Interviewer: The starting design is an antibody Fv against CutA, a divalent-cation tolerance protein from a Euryarchaeota archaeon.

Target: MDMRLVLVTHPSKEHAERITRGVIDAKLAACVLVTDVKSFYNWEGTLNEDDEVVTILKTSTDKVKMLKNIFETNHD

Starting design: VH: QVQLVQSGAEVKKPGASVKVSCKASGYNFTVYIMHWVRQAPGQRLEWMGDIFAWSTETGYNQKFKGRVTITRDTSASTAYMELSSLRSEDTAVYYCARQKLLAPDSWGQGTLVTVSS VL: DIVMTQSPLSLPVTPGEPASISCRSRQSLSDSKRFVALAWYLQKPGQSPQLLIYKVSNRASGVPDRFSGSGSGTDFTLKISRVEAEDVGVYYCFQMNHSPFTFGGGTKLEIK

The predicted pose of the binder on its target:
């Protein structure tokens, strides 16, 4: 069974921590790392620089589909 | 065809508890967050808490800390909200609402809970 | 708690005329423009709330294009380009960036 890393950005540390507890409780990841990041992206023709939070989920190939469904359904 | 059907109206005395159910159909219950929101007569909507249907992770409004318990039964596609130590100011319509894309998008019909002496 | 303040509290409108409803948060909802979870609801008399707008400016499925949302930082606006009789009810803004999630006090739209 191959290990996979899933990276998800979050609007806040509180949101990331709640998601982390839910994912671990449901056994959808073996470990989740939470880190602060600086994001850079173009928005309406200008470069933007924001503070965001990333979760790095250490999971298995068989659980990635459910994780994807959860994040795409609730988060965007 | 998304439907959230809530249990019927309840009349309770102060100090009692109430448990409202919310049965979901028309979608995959296990990948959505379910919220509970109430509205006292003539008042604004008030968020009570939520639950991740795929786990037991809950979030609560601290206003209700210690009195509200949100649970779910995935085999029955049903969420529950229990409010204990009822007071007259808990008289309200209680709603369940499914979250999609960072907003509750589908709401139950509401359950009137009346608390009177 | 993030207090959400709406204005006006009551909004009588002649059918066919535009309407604008303001919602102000006491603090910025997010540091990132991508993650502002500000929604607008309509509650018609005797009904459950109905989602109109999510994430500031996105119309929910089935919502007419006469409804639009805008704003950033602490100031958000719902606009109705031409009010119809079916638009009567109470409008609420709602933030889901910070727990506890909070609704505005409501704006009652009436036909005069």
């Amino acid at each position: 069974m191959d290990m996979r890393l899933v990276l998800v950005t979050h609007p806040s540390k509180e949101h990331a921590e709640r998601i982390t507890r839910g994912v671990i409780d449901a056994k959808l990841a073996a470990c989740v790392l939470v880190t602060d990041v600086k994001s850079f992206y173009n928005w309406e023709g200008t470069l933007n620089e924001d503070d965001e939070v990333v979760t790095i989920l250490k999971t298995s190939t068989d659980k990635v589909k459910m994780l994807k469904n959860i994040f795409e359904t609730n988060h965007d | 065809q998304v439907q959230l059907v809530q249990s019927g109206a309840e009349v309770k005395k102060p100090g009692a508890s109430v448990k409202v159910s919310c049965k979901a159909s028309g979608y995959n219950f296990t990948v959505y967050i379910m919220h509970w929101v109430r509205q006292a007569p003539g008042q604004r909507l008030e968020w009570m808490g939520d639950i991740f249907a795929w786990s037991t992770e809950t979030g609560y409004n601290q206003k209700f800390k210690g009195r509200v318990t949100i649970t779910r039964d995935t085999s029955a596609s049903t969420a529950y909200m229990e409010l204990s130590s009822l007071r007259s100011e808990d008289t309200a319509v209680y709603y369940c609402a499914r979250q999609k894309l960072l907003a509750p998008d589908s709401w139950g019909q509401g359950t009137l809970v009346t608390v009177s002496s | 708690d993030i207090v959400m303040t709406q204005s006006p509290l009551s909004l009588p409108v002649t059918p066919g005329e535009p309407a604008s409803i303001s919602c102000r948060s006491r603090q910025s909802l997010s540091d990132s423009k991508r993650f502002v979870a500000l929604a607008w609801y309509l509650q018609k008399p005797g009904q459950s709330p109905q989602l109109l707008i999510y994430k500031v400016s996105n119309r929910a499925s089935g919502v007419p294009d006469r409804f639009s949302g805008s704003g950033s930082g602490t100031d958000f606006t719902l606009k109705i380009s031409r009010v119809e009789a079916e638009d009567v009810g109470v409008y609420y803004c709602f933030q889901m960036n910070h727990s506890p999630f909070t609704f505005g006090g409501g704006t009652k739209l009436e036909i005069k």

How does it sit?

Designer: The structures and binding effects here are model predictions, so experiments might disagree. Numbering is sequential along each chain; H: and L: mark the heavy and light chains, and unprefixed residues are the target's. The heavy loops cover the helices bearing Arg18 and Ile70 and hydrogen-bond around Thr73 and Asn74. The first light loop faces Pro11 and an acidic strand, Asp50 to Glu52.

Interviewer: Take H:Phe52Leu/H:Glu57His/L:Lys55Asn. H:Phe52 lies against Arg18, Ile19 and Gly22, H:Glu57 forms salt bridges with Arg18 and Arg21, and L:Lys55 with Asp76. Is this mutant predicted to bind worse?

Designer: Yes, worse. The leucine keeps only Arg18, the histidine merely rests against Arg21, and the asparagine has no stable partner. Lost charge pairing and thinner helix coverage probably both cost something.

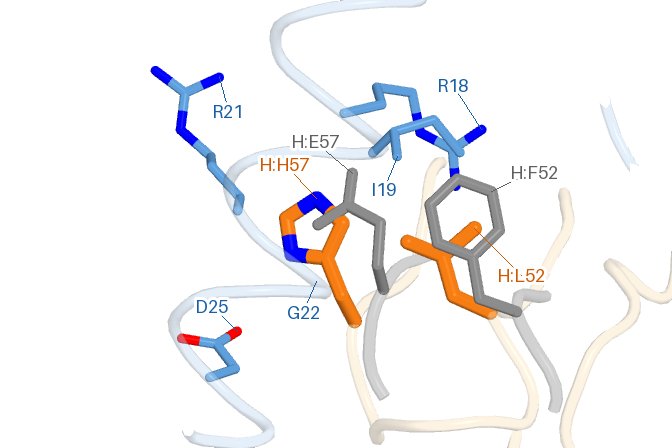
H:Glu57His and H:Phe52Leu near Arg18, Ile19, Arg21 and Gly22, with old side chains gray, new ones orange and target residues blue. Here and below, any dashes link polar atoms that lie close in one sampled model; the discussion ignores those that don't recur across predictions.

Interviewer: In H:Asp50Gly/L:Asp31Gln/L:Ser32Ala, H:Asp50 originally pairs with Arg18, L:Asp31 sits near the like-charged Asp51, and L:Ser32 hydrogen-bonds to the target's Asp50 and Glu52. How does predicted affinity change?

Designer: It falls sharply, and no reliable pose emerges. Removing both a salt-bridging carboxylate and a hydrogen-bonding hydroxyl may outweigh any relief from repulsion.

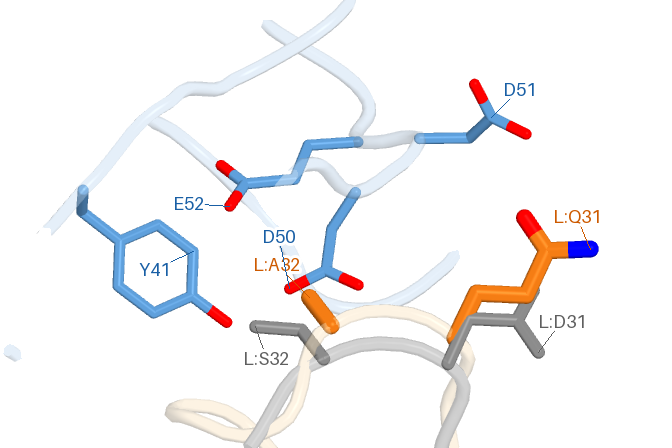
L:Ser32Ala and L:Asp31Gln beside the target's Asp50, Asp51 and Glu52.

Interviewer: H:Asp50Glu/H:Gly59Arg/L:Ser32Arg revisits two of those positions and changes H:Gly59, which grazes Arg18. Is it expected to bind less well than the working design, our best so far?

Designer: Yes, far less well, with its placement uncertain. Glutamate keeps the charge, so perhaps reach matters, or the arginines fit poorly.

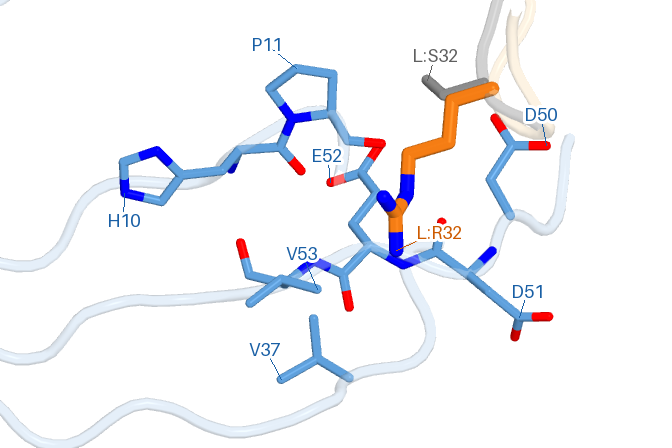
L:Ser32Arg, overlaid on the earlier pose, near the target's Pro11, Asp50 and Glu52.

Interviewer: Next is H:Tyr32Phe/H:Leu101Ile/L:Asp31Glu. H:Tyr32 rests on Thr73, H:Leu101 bonds to it backbone to backbone, and L:Asp31 neighbors Asp51. Is predicted binding worse?

Designer: No, about equal, so the working design stays. Both Thr73 contacts survive, the isoleucine adds His75, and the glutamate still faces a like charge. The chemistry seems largely preserved.

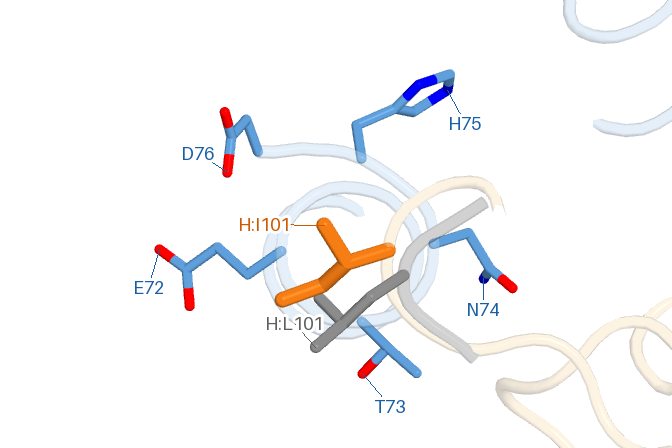
H:Leu101Ile beside Thr73, Asn74 and His75.

Interviewer: Consider H:Ile33His/H:Phe52Ser/L:Ser32Gly. H:Ile33 touches Asn74 and bonds to it through the backbone, H:Phe52 covers the Arg18 helix, and L:Ser32 bonds to the acidic strand. What happens to computed affinity?

Designer: It drops steeply, leaving no dependable pose. Serine cannot cover a helix as a phenyl ring does, which is one plausible cause.

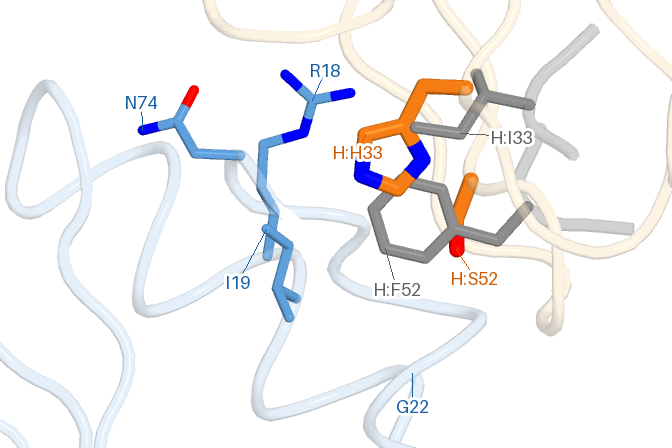
H:Phe52Ser and H:Ile33His near Arg18, Ile19, Gly22 and Asn74.

Interviewer: What about H:Thr30Ile/H:Trp54Val/H:Leu102Tyr? H:Thr30 brushes Met66, H:Trp54 lies on Ile70, and H:Leu102 touches His75 and shares a backbone bond with Asn74. Is predicted binding weaker than the working design's?

Designer: No, stronger, and this becomes the working design. The tyrosine spans Pro11, His15 and Asn74, keeping a backbone bond. The valine meets Ala26, H:Phe52 now reaches Ile70, and the isoleucine has no lasting contact. H:Gln99 bonds to Asn74, while H:Ile33 lets go of it. The wider aromatic coverage may help, though no substitution is isolated.

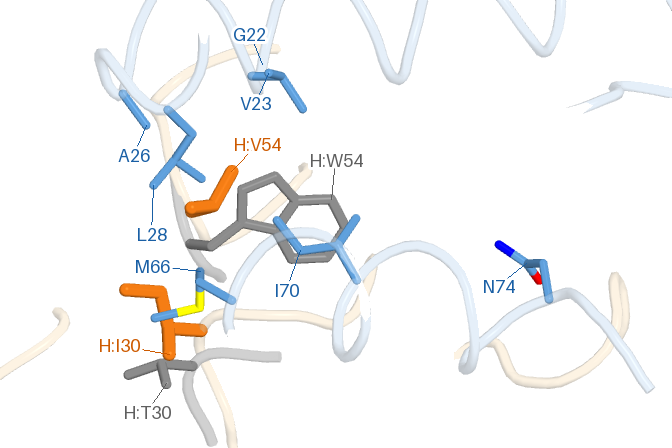
H:Trp54Val and H:Thr30Ile near Ala26, Met66 and Ile70.

Interviewer: From there comes H:Tyr32Asp/H:Phe52Ser/H:Tyr102Asp/L:Met96Arg. The aromatics cover Thr73, Ile19 and Pro11 respectively, and L:Met96 grazes His15. Is it predicted to bind worse?

Designer: Yes, far worse, without a trustworthy pose. Trading rings for small polar groups probably strips away much of the packing.

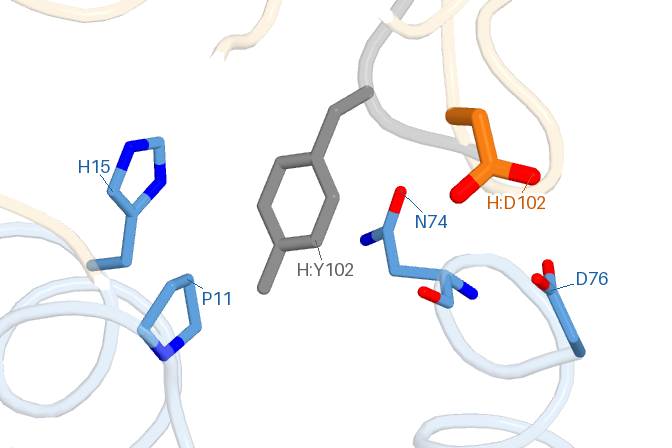
H:Tyr102Asp, overlaid on the earlier pose, near Pro11, His15 and Asn74.

Interviewer: In H:Ser55Glu/L:Ser32Gly/L:Lys55Arg/L:Asn97Asp, H:Ser55 starts against Gly22 and Asp25, and L:Ser32 bonds to the target's Asp50. L:Lys55 skims Asp76, and L:Asn97 skims Glu14 and His15. Describe the predicted change.

Designer: Affinity falls a long way, and the pose is unresolved. The new carboxylates could be repelled by Asp25 and Glu14, and the hydroxyl of L:Ser32 is gone again.

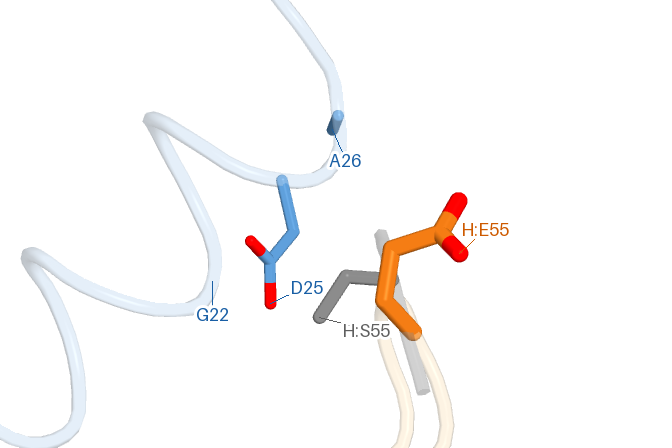
H:Ser55Glu beside Gly22, Asp25 and Ala26.

Interviewer: H:Asp50Gln/H:Tyr102Leu/L:Lys33Tyr alters the partner of Arg18, the ring on Pro11 and His15, and a lysine whose backbone bonds to the target's Asp50. Is it expected to bind less well than the working design?

Designer: Yes, much less well, with no credible pose. The starting design docks with H:Leu102, so I suspect the lost charges more.

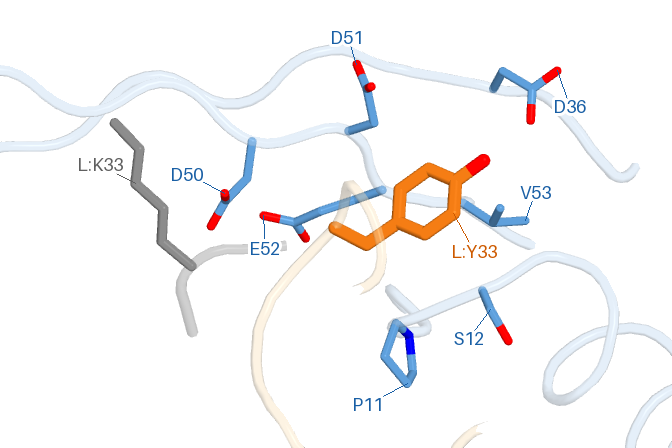
L:Lys33Tyr, overlaid on the earlier pose, near the target's Asp50, Asp51 and Glu52.

Interviewer: Now H:Asp50Tyr/H:Glu57Asp/H:Leu101Ile/L:Phe35Trp. H:Asp50 pairs with Arg18, H:Glu57 touches Arg21 and Gly22, H:Leu101 runs along Thr73 to Asp76, and L:Phe35 rests on Pro11. Is predicted binding worse?

Designer: Yes, much worse, and the model cannot place it confidently. H:Leu101Ile is tolerated in an earlier mutant, making the lost Arg18 salt bridge a likelier cause.

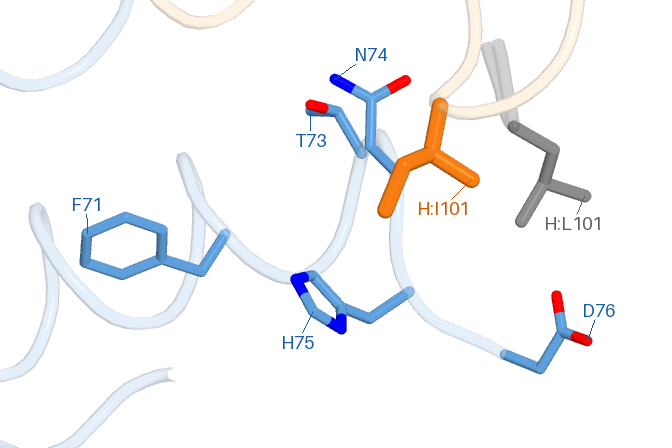
H:Leu101Ile, overlaid on the earlier pose, along Thr73, Asn74, His75 and Asp76.

Interviewer: H:Thr56Ser/H:Gly59Arg/H:Lys100His changes residues that only graze the target, at Asp25, Arg18, and Thr73 and Asn74 respectively. How does computed affinity respond?

Designer: It falls heavily, even though the arginine pairs with Glu14 and lies against Arg18. The serine has no stable contact, and the histidine only brushes Thr73. H:Gln99 and H:Leu101 lose their bonds to Asn74, which may matter more than the new salt bridge.

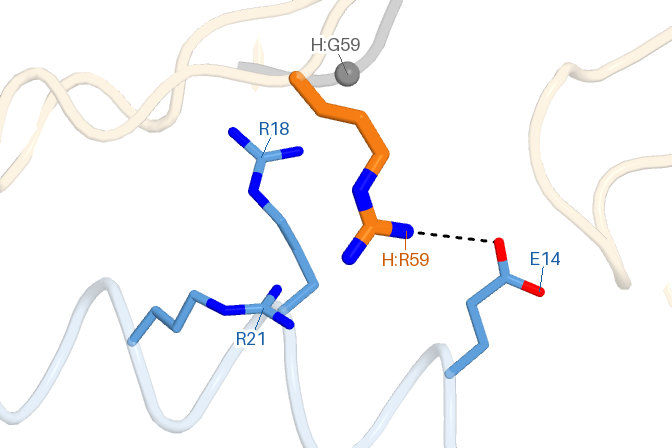
H:Gly59Arg near Glu14, Arg18 and Arg21.

Interviewer: Take H:Asn28His/H:Tyr102Leu/L:Ser32Tyr/L:His98Glu. H:Asn28 has no regular partner, H:Tyr102 covers Pro11 and His15, L:Ser32 bonds to the target's Asp50, and L:His98 brushes Glu14. Is it predicted to trail the working design?

Designer: Yes, by a wide margin, with no settled pose. Tyrosine may crowd the serine's site, and glutamate puts like charge near Glu14.

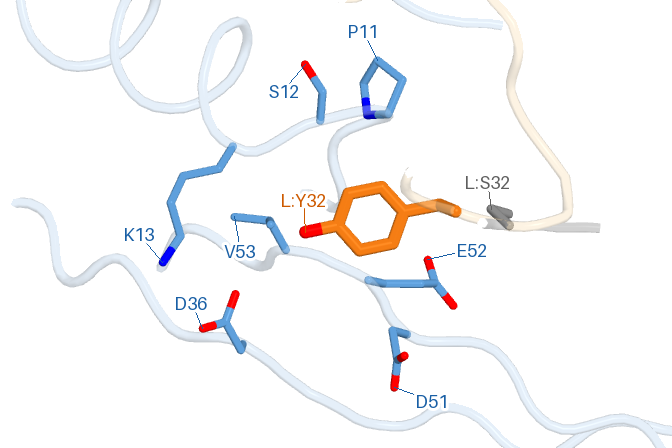
L:Ser32Tyr near Pro11, Asp51 and Glu52.

Interviewer: In H:Ala53Pro/H:Glu57Tyr/L:Phe35Asn/L:Ser99Thr, H:Ala53 starts without a steady contact, H:Glu57 touches Arg21 and Gly22, L:Phe35 touches Pro11, and L:Ser99 skims Glu14. Is it expected to bind worse?

Designer: Yes, far worse. The threonine gains hydrogen bonds to Glu14, the tyrosine lies on Arg18 and Arg21, the asparagine keeps Pro11, and the proline stays clear. But H:Gln99 and H:Leu101 again lose their Asn74 bonds, and H:Tyr102 leaves His15. That loosening may explain the drop.

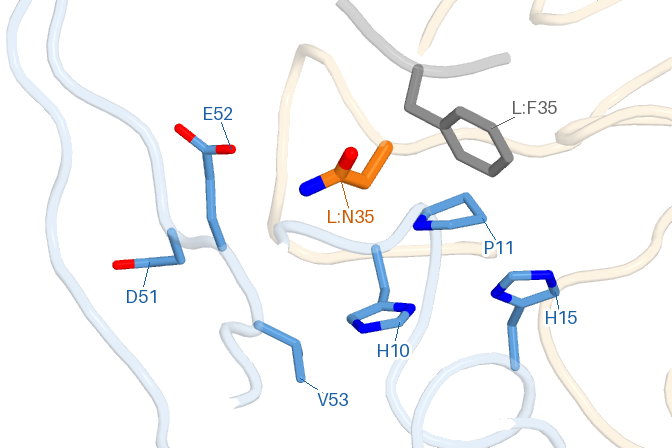
L:Phe35Asn near His10, Pro11 and Glu52.

Interviewer: Next is H:Lys100Leu/H:Leu101Arg/L:Phe35Ile/L:Ser99Asp. H:Lys100 brushes Thr73 and Asn74, H:Leu101 bonds to both through its backbone, L:Phe35 sits on Pro11, and L:Ser99 borders Glu14. Describe the predicted change.

Designer: Affinity falls greatly, and no convincing pose remains. Losing the ring on Pro11 and adding an acid beside Glu14 are both possible causes.

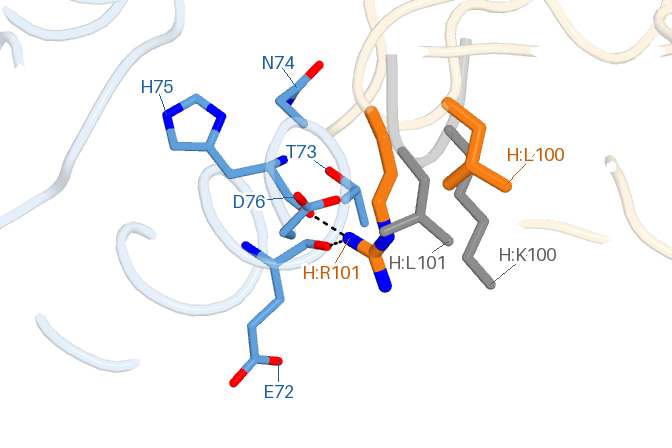
H:Leu101Arg and H:Lys100Leu near Thr73, Asn74 and Asp76.

Interviewer: H:Lys100Arg/H:Leu101Tyr/L:Asn97Phe changes the same heavy pair by Thr73 and Asn74, plus L:Asn97, which skims Glu14 and His15. Is predicted binding weaker than the working design's?

Designer: No, stronger, so all three carry forward. The tyrosine keeps the backbone bonds to Thr73 and Asn74, the phenylalanine settles against Ser12, and the arginine only grazes Glu72 to Asn74. Adding packing while preserving those bonds may account for the gain.

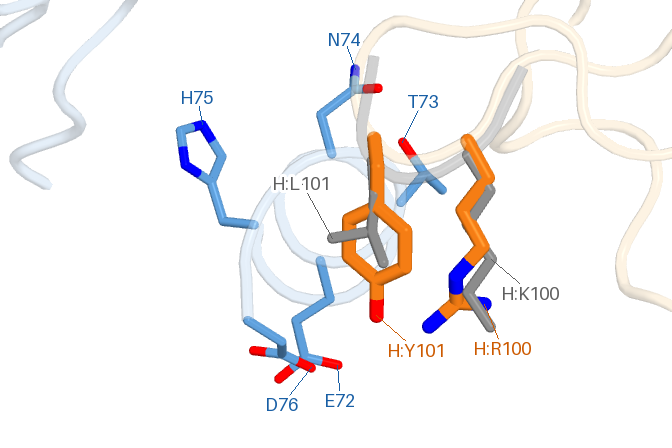
H:Leu101Tyr and H:Lys100Arg beside Glu72, Thr73 and Asn74.

Interviewer: Consider H:Val31Tyr/H:Thr58Val/L:Asp31Lys/L:Ala37Leu. H:Val31 touches Asn69 and Ile70, H:Thr58 brushes Arg18, L:Asp31 brushes Pro11 and Asp51, and L:Ala37 has no steady partner. Is this mutant predicted to bind worse?

Designer: No, far better, and it becomes the working design. The tyrosine extends to Met66 and hydrogen-bonds to Asn69. The lysine pairs with Asp36 and lies along Asp51 to Val53, the leucine reaches Pro11 and His15, and the valine still just grazes Arg18. Positive charge at an acidic patch and fuller packing probably both contribute.

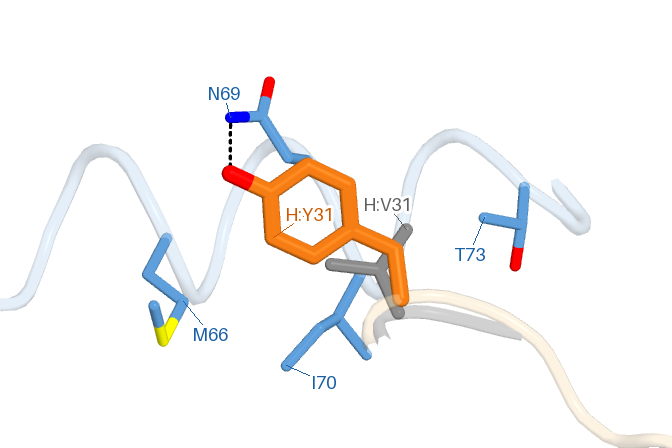
H:Val31Tyr near Met66, Asn69 and Ile70.

Interviewer: In H:Asp50Arg/H:Thr56Ile/L:Phe35His/L:Leu37Ile, the original residues pair with Arg18, bond through the backbone to Asp25, cover Thr9 to Pro11 and His75, and touch Pro11 and His15, respectively. What happens to predicted affinity?

Designer: It falls sharply, with no reliable pose. Arginine facing Arg18 likely turns attraction into repulsion, though the other substitutions may add to the loss.

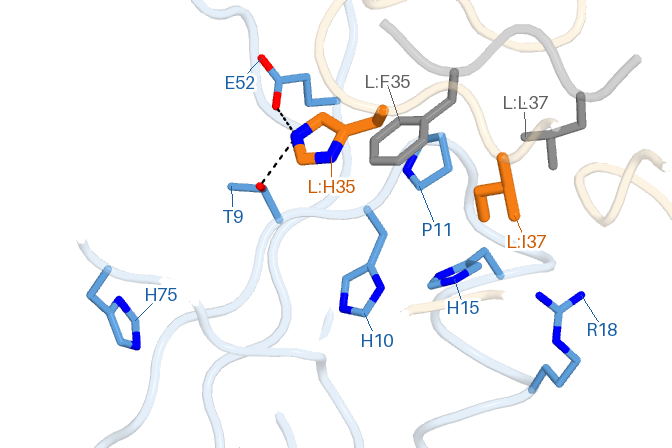
L:Phe35His and L:Leu37Ile near Thr9, Pro11, His15 and His75.

Interviewer: Which design is best overall?

Designer: The one combining H:Thr30Ile/H:Trp54Val/H:Leu102Tyr, H:Lys100Arg/H:Leu101Tyr/L:Asn97Phe and H:Val31Tyr/H:Thr58Val/L:Asp31Lys/L:Ala37Leu. It is predicted to bind far better than the start, with a confidently modelled interface.

Final design: VH: QVQLVQSGAEVKKPGASVKVSCKASGYNFIYYIMHWVRQAPGQRLEWMGDIFAVSTEVGYNQKFKGRVTITRDTSASTAYMELSSLRSEDTAVYYCARQRYYAPDSWGQGTLVTVSS VL: DIVMTQSPLSLPVTPGEPASISCRSRQSLSKSKRFVLLAWYLQKPGQSPQLLIYKVSNRASGVPDRFSGSGSGTDFTLKISRVEAEDVGVYYCFQMFHSPFTFGGGTKLEIK

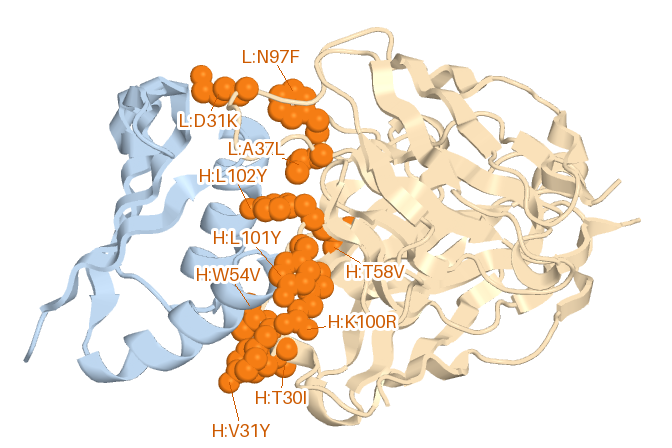
The whole final complex, with the target pale blue, the binder pale orange and side chains differing from the start as orange spheres.

Interviewer: What does this target want from a binder?

Designer: The predictions favor aromatic coverage of the helices, with H:Phe52 over Ile19, Gly22 and Ile70, and H:Tyr31 over Met66 and Asn69. Around Pro11 and His15 they favor hydrophobic bulk from H:Tyr102, L:Phe35 and L:Leu37, with L:Phe97 nearby on Ser12. H:Gln99, H:Tyr101 and H:Tyr102 supply the hydrogen bonds around Thr73 and Asn74.

They also favor complementary charges: H:Asp50 for Arg18, H:Glu57 for Arg21, L:Lys31 for Asp36 and L:Arg34 for Glu52.

They disfavor shrinking those rings, adding acids near Glu14 or Asp25, and gaining new contacts at the expense of the Asn74 bonds. Every mutant replacing H:Asp50 or L:Ser32 fares far worse. Since substitutions always come in groups, these preferences for individual positions remain inferences.